Fitting a nanobody to a Bacteroidota polyketide cyclase

A protein surface that mixes charged, polar and greasy side chains is awkward to bind. Covering the greasy patches pays, but every polar group buried along the way loses its water and needs a new partner. That is the problem posed here by a polyketide cyclase from Bacteroidota, possibly one domain of a larger protein.

The target sequence: MAFQISTSILINAPREKVWAIFSDFKAYPNWNPFIRSITGDLAVNKKFKAEIGTMKFSPTLKVFETNSELTWQGRLLFPGIFDGKHTFLLLENELGGTTFIQKEEFRGMLVPFLKKKLRTEIVAGFEDMNKKMKELVEQSEGK

The binder is a nanobody, and it starts as: QVQLVESGGGLVQPGRSLRLSCAASGYTVSDGLSAWYRQAPGKQRELVASINSNGSIYYADSVKGRFTISRDNGKNTVYLQMNSLKPEDTAVYYCNVGLHEYWGQGTQVTVSS

Predicted complex (target, then binder):
Amino acid sequence: MAFQISTSILINAPREKVWAIFSDFKAYPNWNPFIRSITGDLAVNKKFKAEIGTMKFSPTLKVFETNSELTWQGRLLFPGIFDGKHTFLLLENELGGTTFIQKEEFRGMLVPFLKKKLRTEIVAGFEDMNKKMKELVEQSEGK
Amino acid sequence: QVQLVESGGGLVQPGRSLRLSCAASGYTVSDGLSAWYRQAPGKQRELVASINSNGSIYYADSVKGRFTISRDNGKNTVYLQMNSLKPEDTAVYYCNVGLHEYWGQGTQVTVSS
Repeated sequence: MAFQISTSILINAPREKVWAIFSDFKAYPNWNPFIRSITGDLAVNKKFKAEIGTMKFSPTLKVFETNSELTWQGRLLFPGIFDGKHTFLLLENELGGTTFIQKEEFRGMLVPFLKKKLRTEIVAGFEDMNKKMKELVEQSEGK
Repeated sequence: QVQLVESGGGLVQPGRSLRLSCAASGYTVSDGLSAWYRQAPGKQRELVASINSNGSIYYADSVKGRFTISRDNGKNTVYLQMNSLKPEDTAVYYCNVGLHEYWGQGTQVTVSS
């Protein structure tokens, strides 16, 4: 059985500017309250290392489309969660800005009550990162 | 301690070129996003161009096709090549690294006939 989490935030900047900050993974320990680090070889179909919250993962990069999408897949968070797919999407919106979307898809035969507790924490983490992304990108726009 | 030294500004005629340099010490420019900002008199500071640690580049629409950001990791220096300069490019240009954390003192670019 699968379940999904999705969050979005409107960022008043073009996708290219959002992507430049988003894809600067070396800077993550300095600002990202949710994804503490991303290191290693970021090439499609290669494993890399990620620290999310207090947990360490070795996901496989699946999509890396500049200014548009980054997707990875791997085992996440708890014993019994078999696969997780995390997707970042940058979509142009009608005001010339960017809708920044984070999605997580979980697959496996899991105990639902454990998922519910972690779902709350994962959504909070996504939203914390979303807000900080908006702050950093929009702070660098001249007003 | 981090120091950023900008150079290469000056007074030029419209249509001419300038190359700005930002030499960094105490910070490795390949470790993060490097950016050029500018501030014209009476205006807010605006982002002109940026280059991140994996080479992704952003340009403001007002400079696309005319300006080029680049980085020389061996010299720990970030460059802004400014071609086809216009009077509206007149501003103090600032180098920034560390996502707004470290700033140079700025270099004046004046485009005037």

All structures and binding effects below come from a structure prediction model, so treat them as plausible guesses that nobody has measured. Residues are numbered sequentially along each chain, with no antibody numbering scheme. Each mutant carries substitutions in the nanobody and is compared with the baseline, the best design so far. The first baseline is the starting design, which the model cannot place on the target with confidence.

1. H100S swaps a CDR3 histidine, which has no dependable contacts yet, for a small hydroxyl side chain. The prediction: probably a worse binder. The mutant's position on the target is just as uncertain, so there are no contacts to explain the drop, and H100 stays.

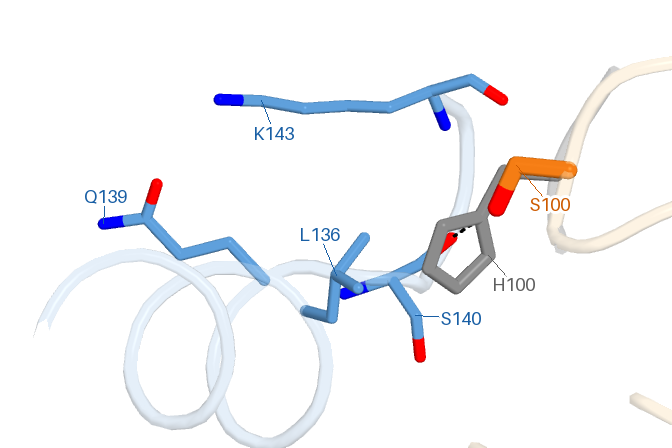
H100S near target L136, Q139, S140 and K143, with the old side chain gray, the new one orange and target residues blue, as in all the close-ups. Each close-up shows one of several predicted models, with close polar atoms joined by dashes; the text follows the consensus of the predictions, so the two can differ.

2. H100T puts threonine, which branches close to the backbone, at the same position. Per the model, it probably lowers affinity for the target. Again no reliable complex forms. Neither small alcohol improves on histidine, though the structures cannot say why.

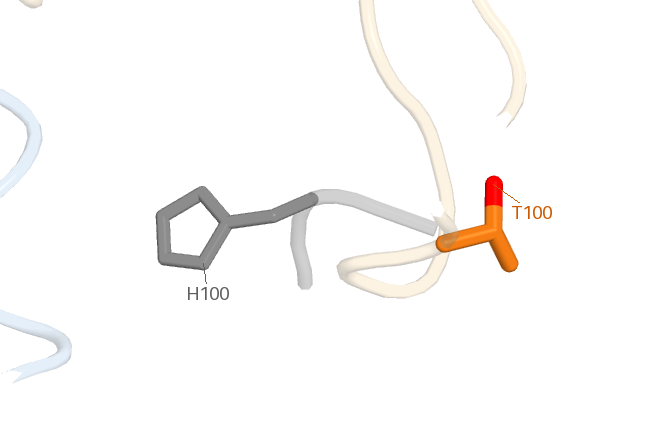
H100T with the old binder overlaid on the new pose and no target residue close enough to draw.

3. D31N and G32S remove a charge and a flexible glycine from CDR1, while H100G strips the side chain from position 100. None of the old residues has a known partner. Seemingly, this mutant's predicted affinity is lower than the baseline's. It has no settled placement, and the three effects cannot be separated.

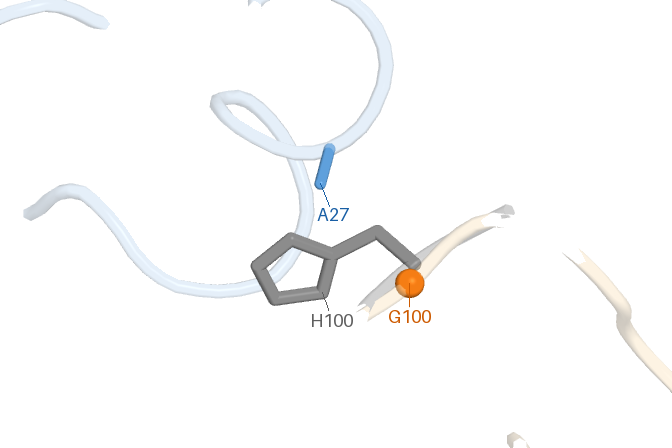
H100G and target A27, with the old binder overlaid on the new pose.

4. S30Y adds a ring to CDR1, and N52K and Y58D put opposite charges into CDR2, all at positions without established contacts. The computed verdict is probably a worse binder. The docking remains ambiguous, and the starting design is kept.

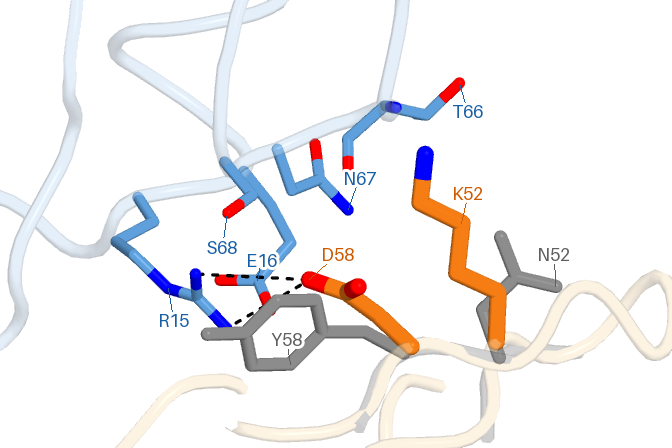
N52K and Y58D near target R15, E16, T66, N67 and S68, with the two binders overlaid.

5. N52H, S53Y and N54V replace three consecutive small polar residues in CDR2, none with a defined contact, by two rings and a branched hydrocarbon. According to the model, the set probably weakens binding. The added bulk finds no convincing home on the target.

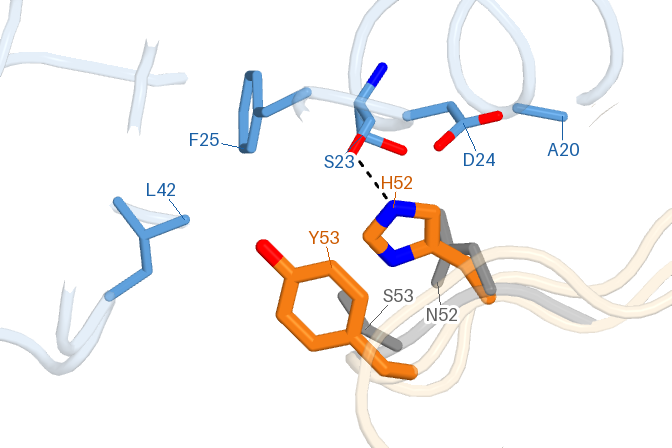
N52H and S53Y near target A20, S23, D24, F25 and L42, with the two binders overlaid.

6. L33W in CDR1 and L99M in CDR3 exchange two leucines for other hydrophobic residues, alongside H100T. The old side chains have no trustworthy contacts. Affinity is predicted to fall below the baseline's, and the complex stays unresolved. H100T is unfavorable alone, so this says little about the other two.

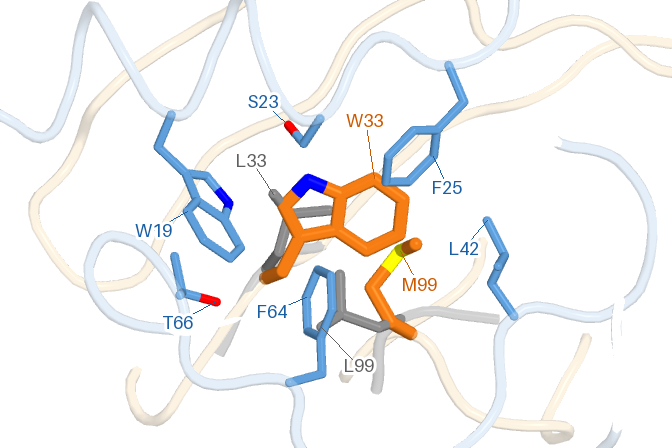
L99M and L33W near target W19, S23, F25, L42, F64 and T66, with the two binders overlaid.

7. G32E and L99D add acids to CDR1 and CDR3, and S53L makes CDR2 greasier, again where no partners are known. The forecast is probably a worse binder. With no credible docking, the cause is unclear, and the baseline stands.

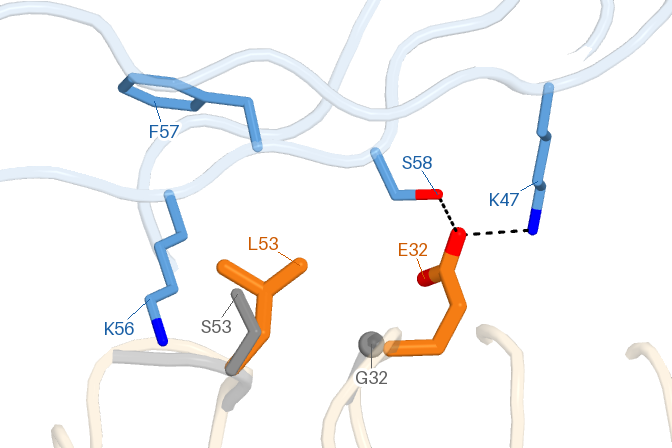
S53L and G32E near target K47, K56, F57 and S58, with the two binders overlaid.

8. N54R replaces a short CDR2 amide, so far without a defined partner, with long, positively charged arginine. Per the model, it probably boosts affinity by a large margin, and it becomes the baseline. The nanobody now docks confidently, with R54 lying against the target's S23, F25, L42 and F64. No salt bridge appears for it, so the likely benefit is reach: arginine's hydrocarbon stem and flat tip can cover a mostly hydrophobic patch that shorter residues would miss.

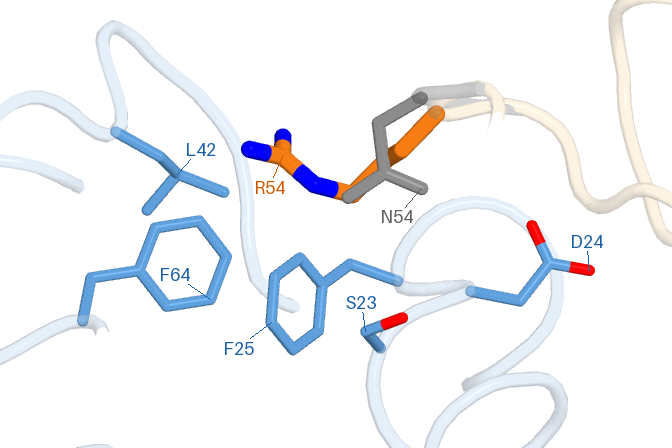
N54R with target S23, D24, F25, L42 and F64.

9. S53H, Y58E and L99F alter three residues that now have visible jobs. S53 hydrogen bonds to target D24 through both backbone and side chain and touches K26. Y58 rests on target E16 and K17, and L99 meets target I21, W31 and L136. The mutant's modelled affinity is far lower than the baseline's, and the docking dissolves. Histidine may not fit the serine's bonding geometry, and glutamate may be repelled by target E16, but neither is tested alone.

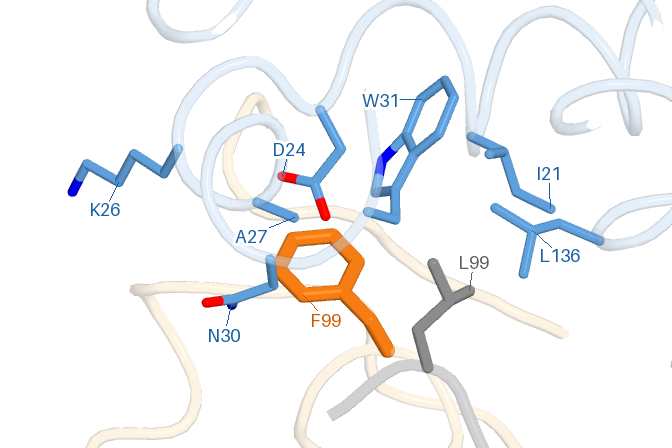
L99F near target I21, D24, K26, A27, N30, W31 and L136, with the two designs superimposed.

10. Next come L33F, N52L and Y58S. L33 covers target A20 and I21 while its backbone bonds to D24. N52 hydrogen bonds to target S23 and the backbone of A20 and leans on D24, and Y58 lies over target E16 and K17. The prediction is probably a much worse binder, with no dependable placement left. Leucine cannot make asparagine's side-chain hydrogen bonds and serine offers little of tyrosine's surface, so either could contribute, as could crowding by F33.

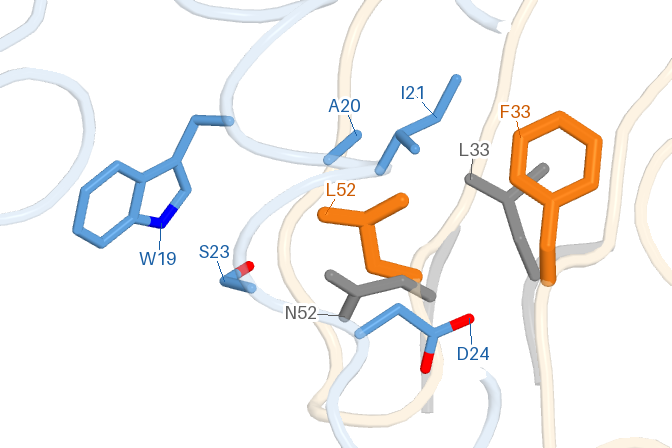
N52L and L33F near target W19, A20, I21, S23 and D24, with the two designs superimposed.

11. D31N, R54G and H100G come together. D31 only grazes target K26 and A27, while R54 covers the patch around target F25 and F64. H100 bonds to the backbone of target L136 and contacts Q139 and S140. The model suggests that this combination sharply lowers affinity. The docking is lost, plausibly because two glycines leave nothing to make those side-chain contacts.

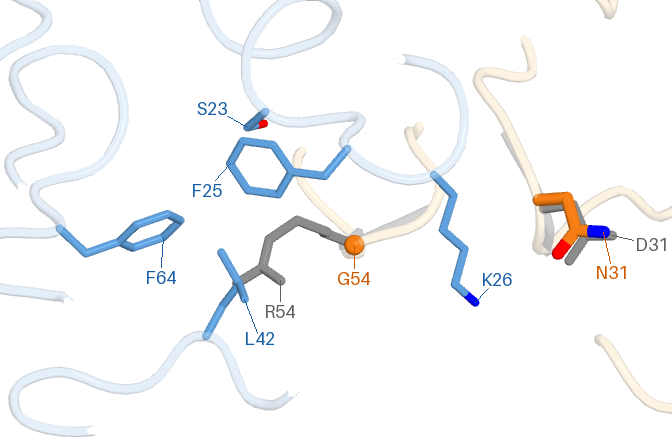
R54G and D31N with target S23, F25, K26, L42 and F64.

12. D31S, R54N and H100T revisit those positions with small polar residues: the one at the rim by target K26, the one on the F25 patch and the one beside L136. Compared with the baseline, predicted affinity is far lower, and the model again cannot settle on a complex. Undoing N54R is the natural suspect, since that substitution alone produced the docking, though the other two may add to the loss.

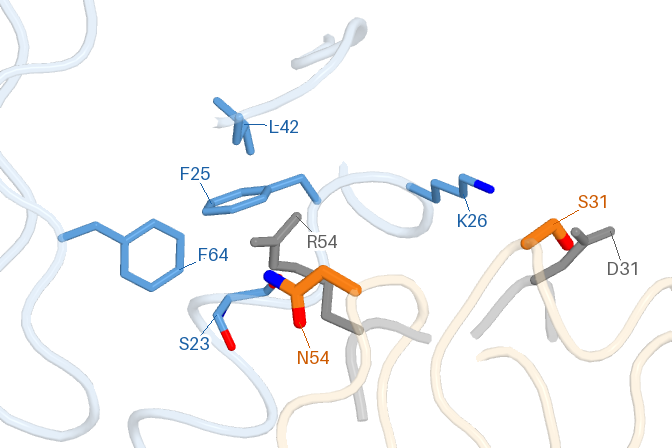
R54N and D31S with target S23, F25, K26, L42 and F64.

13. G32N, Y58K and L99Q replace a glycine that brushes target D24, the tyrosine over target E16 and K17, and the leucine against target I21, W31 and L136. The computed result is probably a much worse binder, with no clear placement. Glutamine may be too polar for the leucine's surroundings, and lysine would face target K17. All three substitutions are dropped.

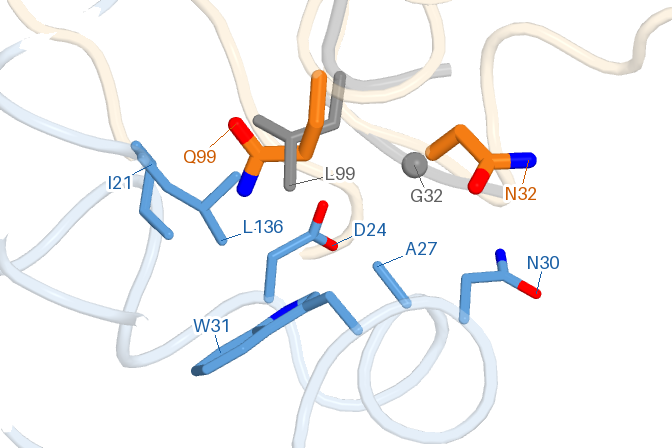
L99Q and G32N near target I21, D24, A27, N30, W31 and L136, with the two designs superimposed.

14. S50F and L99Y introduce rings, and H100N shrinks their CDR3 neighbor. S50 scarcely reaches target A20, L99 sits against target I21, W31 and L136, and H100 bonds to the target's L136 backbone beside Q139 and S140. Per the model, the trio probably raises affinity, making this the new baseline. F50 spans target K17, I21 and S140. Y99 keeps target I21 and L136, gives up W31, and adds A27 and a hydrogen bond to D24. N100 only skims target Q139 and S140, and the nanobody's framework Y37 loses touch with S140. The rings' wider coverage seems to outweigh those losses, although neither is isolated.

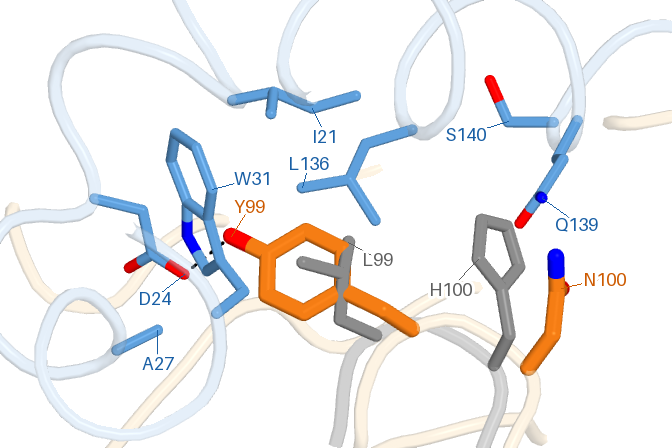
L99Y and H100N with target I21, D24, A27, W31, L136, Q139 and S140.

15. G32S, S56N and N100H all act on lightly engaged residues: G32 near target D24, S56 near target W19, A20 and S23, and N100 near target Q139 and S140. Seemingly, the mutant's predicted affinity is higher than the baseline's, and all three are carried forward. N56 settles against target A20 and hydrogen bonds to S23, the restored H100 rests on target Q139, and S32 just brushes target D24 and A27. The nanobody's F50 trades target S140 for A20. Slightly longer side chains may be closing gaps, but the credit belongs to the group.

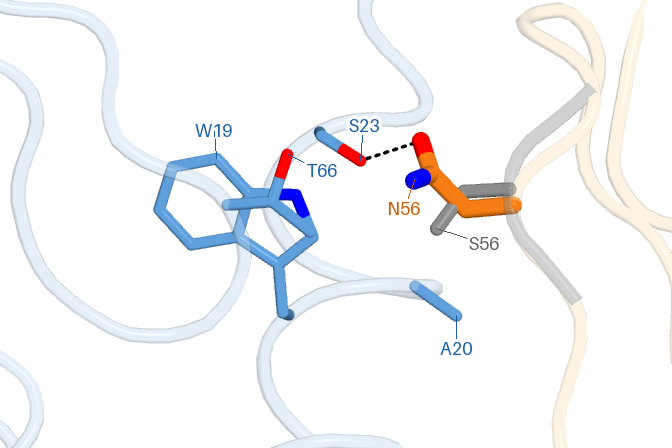
S56N with target W19, A20, S23 and T66.

16. S32N, F50Y and N56D are conservative swaps. S32 skims target D24 and A27, F50 covers target K17, A20 and I21, and N56 touches target A20 and bonds to S23. The prediction is probably a much worse binder, so the baseline is kept. N32 remains marginal and Y50 loses target A20. D56 also leaves target A20, though it keeps a bond to S23 and now contacts and bonds to W19. These modest shifts do not explain so large a drop; burying a new charge or hydroxyl may cost more than the added bond repays.

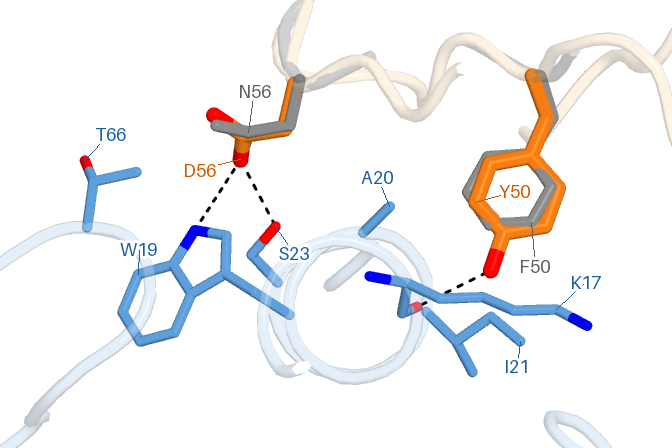
F50Y and N56D with target K17, W19, A20, I21, S23 and T66.

The best design overall is mutant 15, which differs from the start by G32S, S50F, N54R, S56N and L99Y. It docks confidently and is predicted to bind far better than the starting nanobody.

Its sequence: QVQLVESGGGLVQPGRSLRLSCAASGYTVSDSLSAWYRQAPGKQRELVAFINSRGNIYYADSVKGRFTISRDNGKNTVYLQMNSLKPEDTAVYYCNVGYHEYWGQGTQVTVSS

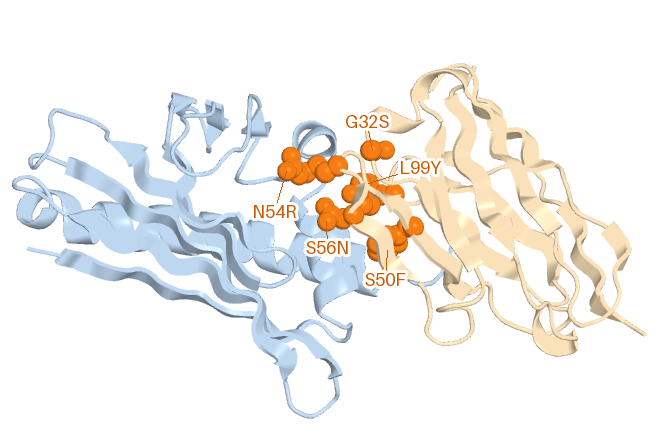
The whole final complex, with the target pale blue, the binder pale orange and side chains that differ from the start as orange spheres.

The predictions favor a binder that lays CDR2 along the target's helical stretch from E16 to A27. The clearest preference is for arginine at nanobody position 54, reaching target F25 and F64. Around it, they favor compact, neutral hydrogen bonders: N52 and N56 for target S23, and S53 for target D24, which also accepts bonds from the nanobody's L33 backbone and Y99.

The nonpolar part of the interface centers on target A20 and I21. Nanobody F50 covers both, L33 joins it on I21, and Y99 stretches from I21 to L136. At the edges, nanobody Y58 lies over target P14, E16 and K17, H100 meets target Q139, and Y37 is back against target S140.

The predictions discourage shortening position 54, losing the ring at 58, putting bulky residues at 52 or 53, and placing polar aliphatic residues at 99 or an acid at 56. Most of these warnings come from combined substitutions, so they are less certain than the preference for R54.